Target, a nuclear transport factor 2 family protein from Pseudoalteromonas: MTRLLFIFISSILTFTTFTTSAKEFNTPQEAVGTYITGVTLGIGKNIEMAFQKTATIQYFDERGQYQIFGRDQFMQRIDTGNKWAAKVEITNLLITENVANATVEFTWGKEKQHGYVDYINLIFDGEQWQITSKVAQYISRQPNQ

Starting minibinder: DEDEDELAEAITEILEDNGLIVVPIYLRDQDGDTYYQFFIYRDDDDDDEYTIYYFAYLKKAKR

Predicted structure:
């Protein structure tokens, strides 16, 4: 099934695909994406995998309130199974050898009026990439802005 | 970009039709290259345990 799709599409665009087991993160985007899928599917285990035990999560929420969590508190908060219908993009990814920074943008709501912007720091510790810190800001998006 | 979005949607649909949970994430890297990263989970309905998941990438090959 998958091989037929690759063959037919190569005549218009040349695509390279590969798969890997999610045991250890070999790239910072694997860790960031695991975080993203954790929050959008309500999977707390994804937070445990993507964040260092010592990582911090800080943000200003929808009410303008400052929030701070350690990894394990954030994991418990996320572990609900509730799906979040947000559009999510990694809009920038900077990698310098063993350190990285990512910008993640979330957009949701019937009028796409709600957003979060995340700034995420990551490090490769010799075995895998993990998030060391996330800072984020809720933003209002205006439809006609 | 539209061609990439259509391909990512087709891949997601095929995988979901085969019982997998798929989250495609669009990414722009520091070189300005764009690609889709797929997070693929299997729903284990036997014991309410979590899925085993895989990473896959769809990146436009450079000429």
């Amino acid at each position: 099934m998958t091989r037929l799709l690759f063959i037919f599409i190569s005549s218009i665009l040349t695509f390279t695909t590969f798969t890997t087991s999610a045991k250890e993160f070999n790239t910072p985007q694997e860790a960031v994406g695991t975080y993203i899928t954790g929050v959008t599917l309500g999977i707390g285990k994804n937070i445990e995998m993507a964040f260092q035990k010592t990582a911090t999560i800080q943000y200003f929420d929808e009410r303008g309130q400052y929030q701070i969590f350690g990894r394990d508190q954030f994991m418990q908060r996320i572990d609900t199974g509730n799906k979040w219908a947000a559009k999510v993009e990694i809009t920038n990814l900077l990698i310098t050898e063993n350190v990285a920074n990512a910008t993640v943008e979330f957009t949701w709501g019937k009028e796409k009026q709600h957003g979060y912007v995340d700034y995420i720091n990551l490090i490769f510790d010799g075995e895998q990439w993990q998030i060391t810190s996330k800072v984020a800001q809720y933003i209002s998006r205006q439809p006609n802005q | 970009d539209e061609d990439e979005d259509e391909l990512a949607e087709a891949i997601t649909e095929i995988l979901e039709d085969n019982g997998l949970i798929v989250v495609p994430i669009y990414l722009r890297d520091q070189d300005g290259d764009t690609y889709y990263q797929f997070f693929i989970y299997r729903d284990d309905d036997d014991d309410d345990e979590y899925t085993i998941y895989y990473f896959a990438y769809l990146k436009k090959a450079k000429r």

All structures and binding outcomes described here were computed rather than measured.

The first candidate carried K60Y, which seemed not to matter for predicted binding. Lys60, in a binder loop, had only grazed the target's Thr14, and the tyrosine found no lasting partner. The binder shifted: its Asp5 gained a salt bridge to target Lys87 and its Arg28 met target Thr91, while its Phe39 left target Thr37. These changes may have offset one another. The starting design remained the current lead.

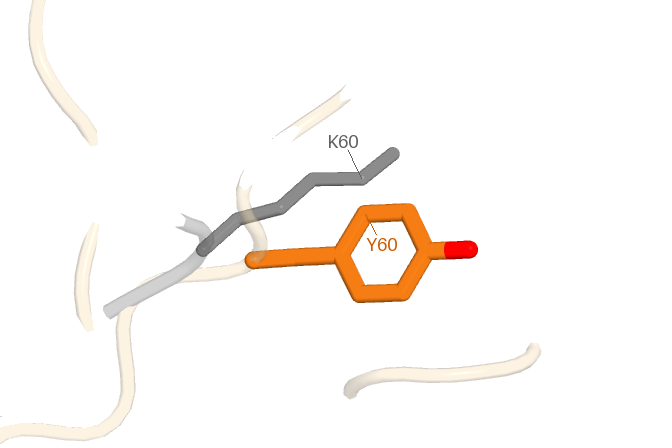
K60Y, with the old binder laid onto the new pose, the old side chain gray and the new one orange; target residues, blue in close-ups, are too distant to appear. These views use one predicted model apiece and draw its polar contacts as dashes; the text follows the consensus of the predictions, so the two can differ.

Versus the current lead, Y26Q+Q37S+Y41L was predicted to be the weaker binder. On the binder's first strand, Tyr26 had rested against target Glu89 and shared a backbone hydrogen bond with target Ile90. On its second strand, Gln37 had touched target Gln29, and Tyr41 had hydrogen-bonded to target Thr37 and Asn46. A leucine side chain cannot make such bonds, but the candidate could not be placed reliably, and no single edit could be blamed.

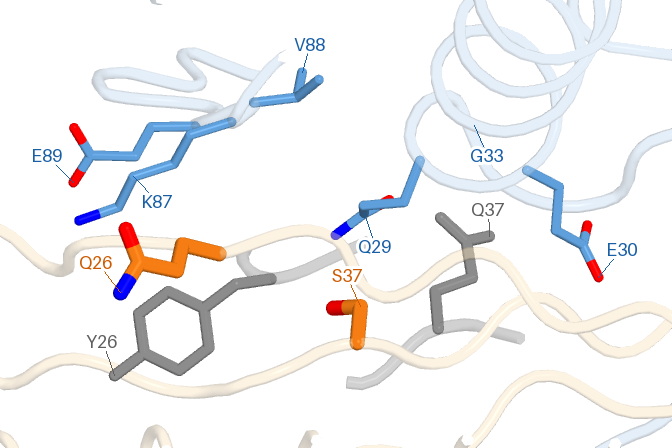
Y26Q and Q37S, with target residues including Gln29, Glu30 and Glu89.

I11R against the current lead gave the predicted advantage to the lead. Ile11, in the binder's helix, had no persistent contact with the target, and the variant's position was uncertain, so contacts did not explain the loss. A charge in place of a hydrophobic side chain may have disturbed the binder's own fold.

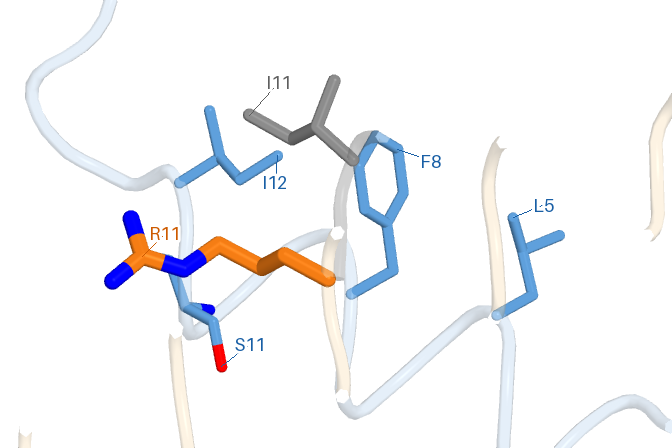
I11R, with target Leu5, Phe8, Ser11 and Ile12.

F39K appeared to hurt modelled binding. Phe39, on the binder's second strand, had lain across Glu30, Gly33 and Thr37 of a target helix, whereas the lysine variant gave no dependable binding arrangement. Glycine leaves room on a helix surface that a flat ring can cover, and a flexible, charged lysine was probably a poor substitute there.

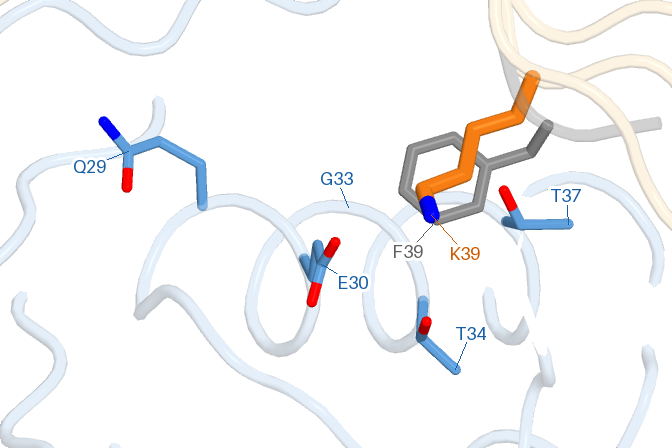
F39K, with target residues including Glu30, Gly33 and Thr37.

Compared with the current lead, I52F+K60L+A61P was expected to bind more strongly. On the binder's third strand, Ile52 had lacked a regular target partner, but the larger phenylalanine reached target Ala22. The binder's loop residues 60 and 61 gave up their faint contact with target Thr14, and the pose moved. Added hydrophobic packing was a plausible reason for the gain, though none of these edits was tested alone. All three were carried forward in the new lead.

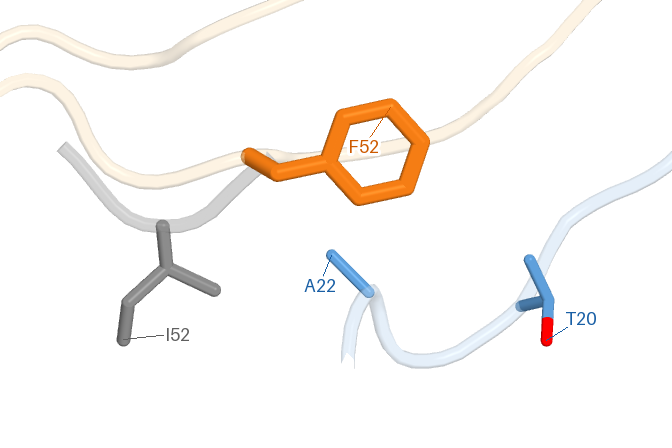
I52F, with target Thr20 and Ala22.

When I25F+Y41R+F52S was set against the current lead, the computed advantage went to the lead by a wide margin. Binder Ile25 had nestled against target Gly33, Ile36 and Ile90, between helix and strand. Binder Tyr41 had bonded to target Thr37 and Asn46, and binder Phe52 had covered target Ala22. No trustworthy pose emerged. Crowding at position 25 or the loss of either aromatic ring could have contributed, but the effects were inseparable.

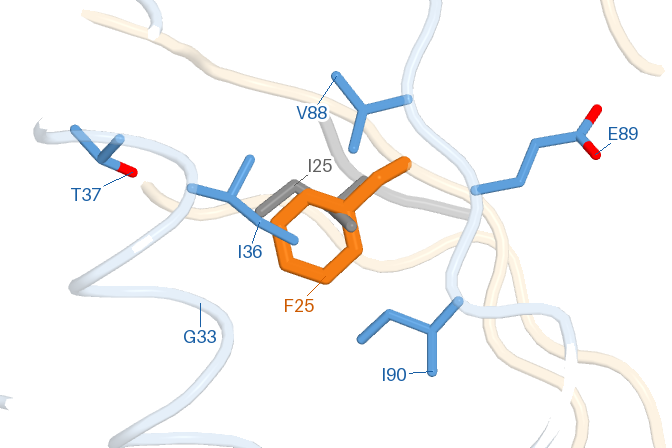
I25F, with target residues including Gly33, Ile36 and Ile90.

E6V+Y57H+L58W seemed to weaken predicted binding. Binder positions 6, in the helix, and 58, on the third strand, had no settled target contact before or after. Binder Tyr57 had brushed target Thr27, Gln29 and Glu30, and histidine held none of them. As the binder moved, its Leu27, Phe52 and Phe55 came away from target Leu93, Ala22 and Glu30, respectively. The cost may therefore have been indirect, and the candidate was dropped.

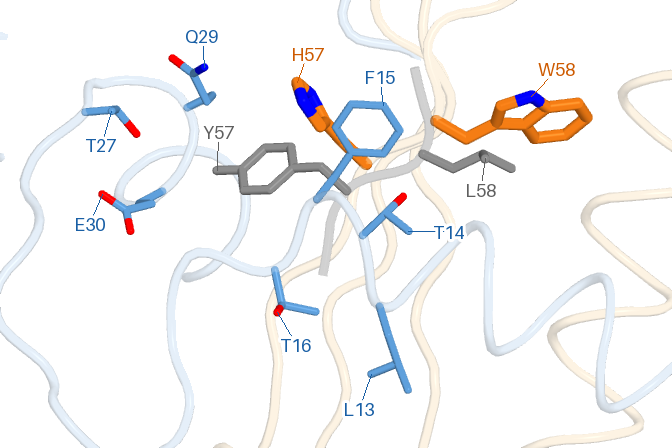
Y57H and L58W, with target Leu13 to Thr16, Thr27, Gln29 and Glu30.

Relative to the current lead, L58Q was modelled as a far weaker binder. Binder Leu58 had not consistently engaged the target, and glutamine only skimmed target Ile12. The pose changed, separating binder Ile25 from target Gly33. This hardly accounted for so large a drop. The leucine may have supported the binder's own hydrophobic packing in a way that a polar amide could not.

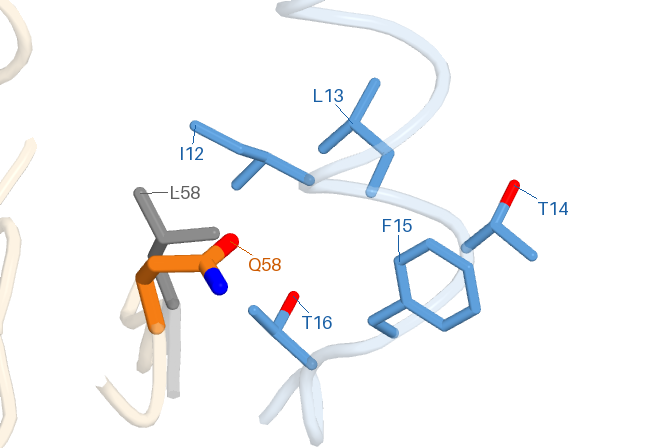
L58Q, with the target stretch from Ile12 to Thr16.

Between A56G and the current lead, the binding prediction favored the lead. Ala56, on the binder's third strand, had lightly touched target Thr16, and glycine made similarly marginal contact with target Thr16 and Thr17. Elsewhere, binder Ile21 lost its packing against target Leu41. Glycine makes a backbone more flexible and generally suits strands poorly, so the edit may have loosened the sheet.

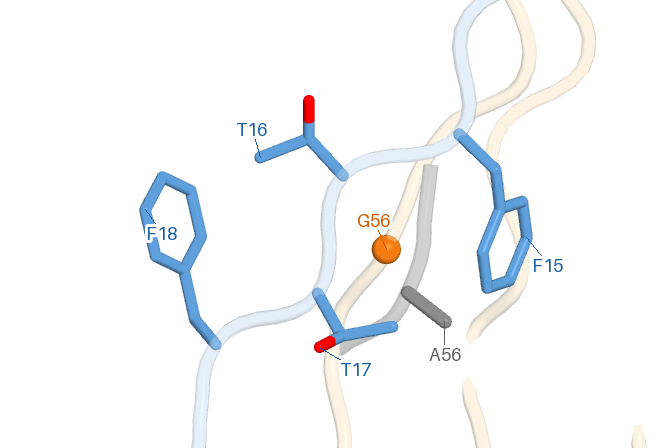
A56G, with target Phe15, Thr16, Thr17 and Phe18.

Y26K made no apparent difference to computed binding. Like the tyrosine, binder Lys26 lay against target Glu89 and kept the backbone hydrogen bond to target Ile90. The pose shifted, and binder Phe52 parted from target Ala22. Strand pairing uses main-chain atoms, which probably explained why such a different side chain was tolerated. The current lead kept Tyr26.

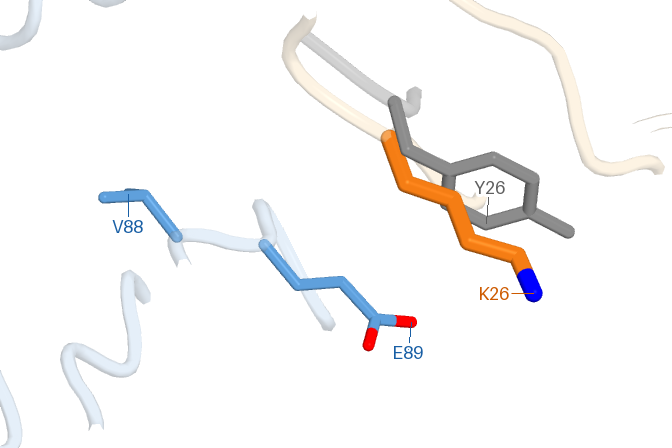
Y26K, with target Val88 and Glu89.

Versus the current lead, F55H was predicted to bind about equally well. Phe55, on the binder's third strand, had leaned on target Glu30. Histidine kept that contact, added a hydrogen bond to the same residue and reached target Phe18. Binder Gln30 and Tyr57 also gained packing with target Ile95 and Gln29, respectively, while binder Phe52 lost target Ala22. The new hydrogen bond may only have repaid the cost of taking polar groups out of water. The edit was not kept.

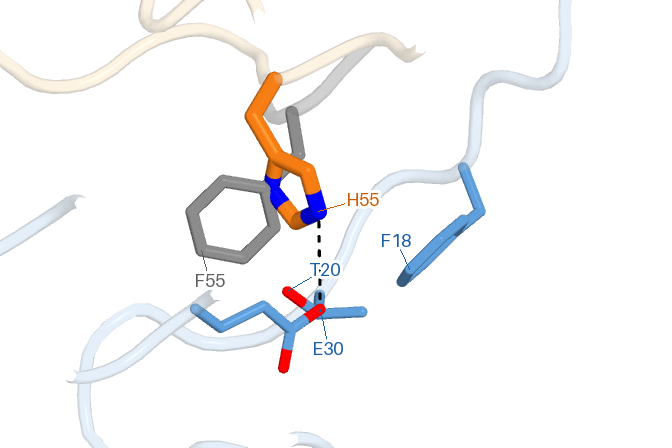
F55H, with target Phe18, Thr20 and Glu30.

V23N against the current lead left the modelled advantage with the lead. Val23, on the binder's first strand, had fitted against Thr37 and Leu41 of the target helix. Asparagine still touched target Thr37 and hydrogen-bonded to it, but lost target Leu41, as did binder Ile21. Binder Tyr41 also lost its own hydrogen bond to target Thr37. The edit apparently exchanged one polar bond for another while sacrificing hydrophobic contact.

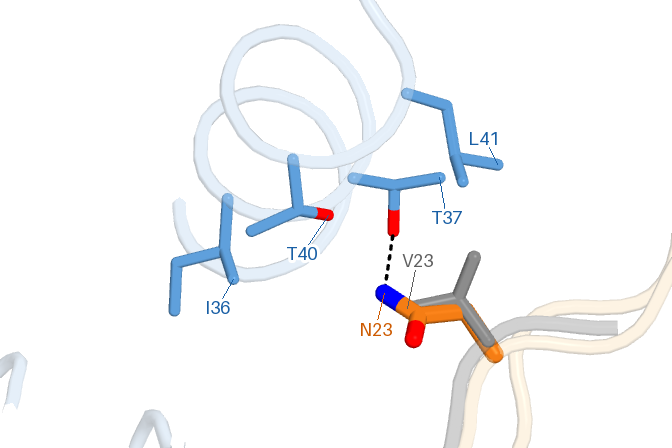
V23N, with target Ile36, Thr37, Thr40 and Leu41.

L7F+F52Y+K59Q looked harmful to predicted binding. Phe7, in the binder's helix, gained contact with target Phe8. On the third strand, Tyr52 only grazed target Phe15 and Phe18, whereas Phe52 had sat against target Ala22, and binder position 59 stayed unengaged. The binder shifted, and its Ile21, Leu27 and Tyr50 lost target Leu41, Leu93 and Ile43, respectively. Those hydrophobic losses may have outweighed the new aromatic contact, though the responsible edit was unclear.

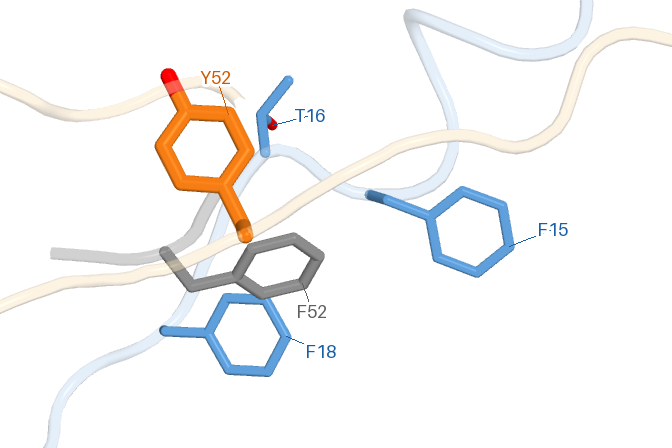
F52Y, with the old binder laid onto the new pose, and target Phe15, Thr16 and Phe18.

Next to the current lead, Q37R+F39L+Y57F was expected to be a much weaker binder. Binder Gln37 had contacted target Gln29, binder Phe39 had spanned target Glu30, Gly33, Thr34 and Thr37, and binder Tyr57 had made only glancing contacts. The candidate could not be positioned with any certainty. Losing the ring at position 39 echoed F39K, but either accompanying edit could also have mattered.

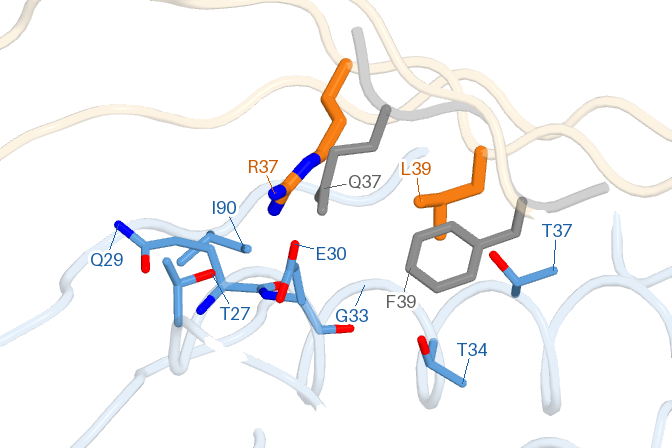
F39L and Q37R, with target residues including Gln29, Glu30, Gly33 and Thr37.

In the comparison of F39W with the current lead, the predicted advantage went to the variant. Binder Trp39 covered the same target residues as the phenylalanine: Glu30, Gly33, Thr34 and Thr37. Its broader ring may have filled the space over the glycine more completely. The gain came despite a shift that drew binder Ile25, Phe52 and Phe55 away from target Gly33, Ala22 and Glu30, respectively. This candidate became the current lead.

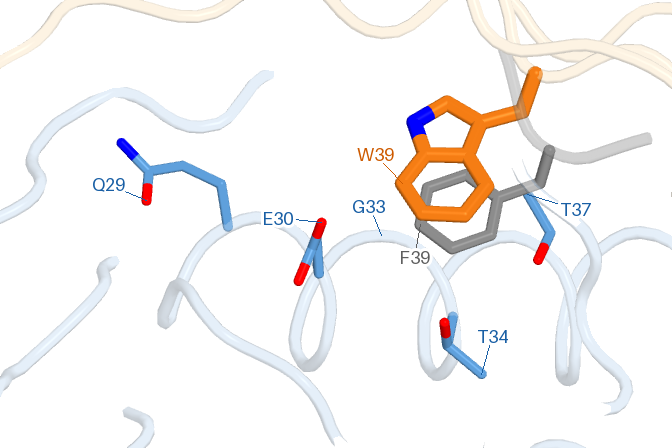
F39W, with target Gln29, Glu30, Gly33, Thr34 and Thr37.

Y57E seemed to help computed binding greatly. In the current lead, Tyr57 on the binder's third strand had shared a backbone hydrogen bond with Thr14 in a target loop. Glutamate lost that bond and merely brushed target Phe15 and Thr16. No salt bridge appeared, and the contacts did not explain the improvement. The edit was carried forward.

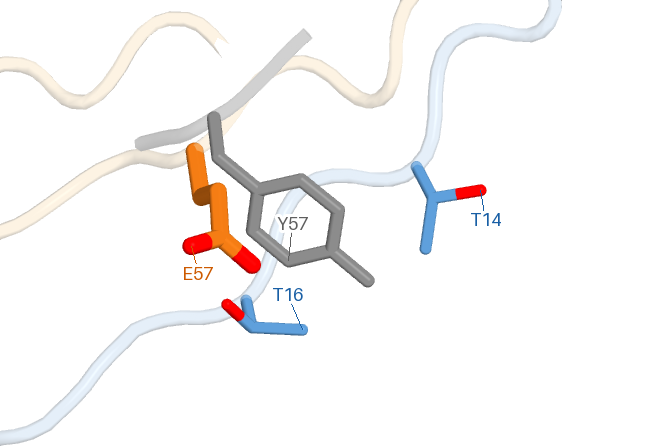
Y57E, with target Thr14 and Thr16.

Compared with the current lead, Q30V was predicted to bind far more weakly. Gln30, in the loop after the binder's first strand, had paired its backbone with target Leu93, lain along target Leu94 and Ile95, and hydrogen-bonded to the backbone of Ile95. Valine simply rested against target Leu93. Short, branched and lacking an amide, it probably could not secure this end of the strand pairing.

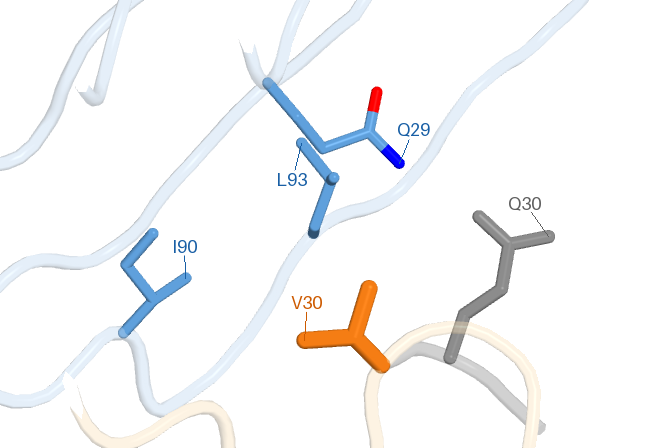
Q30V, with the old binder laid onto the new pose, and target Gln29, Ile90 and Leu93.

R28E+Y41S+Y50R against the current lead gave a large modelled advantage to the lead. Binder position 28 kept its backbone bond to target Ile90. Binder Ser41, however, lost the tyrosine's hydrogen bonds to target Thr37 and Asn46 and its packing with Thr37, Leu41 and Ile43. Binder Arg50 held target Ile43 but lost Leu41, and in the altered pose binder Thr51 met target Lys45. Uncovering the patch beneath the two tyrosines was a likely cause, although no edit was isolated.

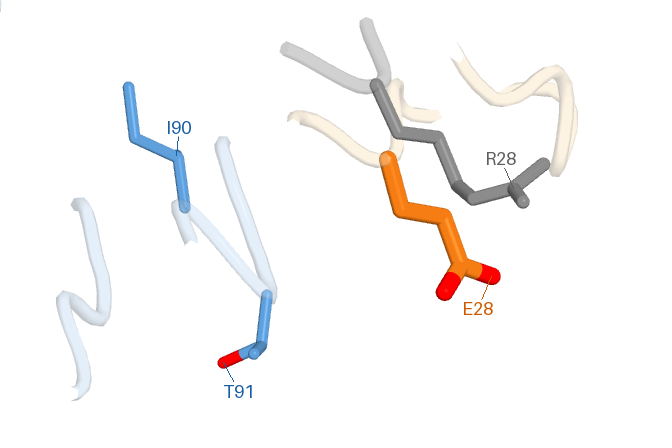
R28E, with target Ile90 and Thr91.

The best design overall carried F39W+I52F+Y57E+K60L+A61P. It had a confidently modelled interface and was predicted to bind far better than the starting design.

Its sequence: DEDEDELAEAITEILEDNGLIVVPIYLRDQDGDTYYQFWIYRDDDDDDEYTFYYFAELKLPKR

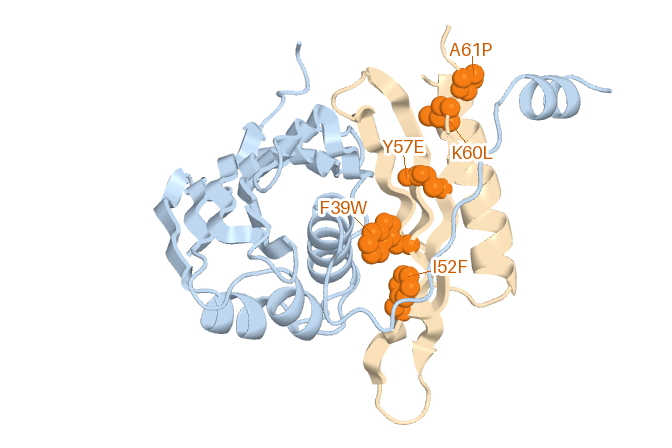
The whole final complex, with the target pale blue, the binder pale orange and side chains that differ from the start as orange spheres.

The predictions favored a binder that paired with the target strand from Val88 to Ile95 while covering the neighboring helix. Binder positions 26, 28 and 30 supplied the backbone hydrogen bonds. Position 26 accepted tyrosine or lysine, whereas position 30 strongly preferred glutamine to valine. Over target Gly33, binder position 39 did best with a large aromatic ring, tryptophan ahead of phenylalanine. Hydrophobic binder residues Ile21, Val23, Ile25 and Leu27 together covered target Ile36, Leu41, Ile90 and Leu93. Binder Tyr41 and Tyr50 lay over target Leu41 and Ile43, with Tyr41 also bonding to target Thr37 and Asn46, though neither tyrosine was edited alone.

On the binder's third strand, the predictions favored glutamate at 57 and leucine at 58, for reasons the contacts left open, and accepted phenylalanine or histidine at 55. Binder Phe52, Leu60 and Pro61 were supported only as a group. The changes to avoid in the binder, by these predictions, were a positive charge at 11 or 39, a polar amide at 23 or 58, glycine at 56, and loss of the hydrogen bonds at 30.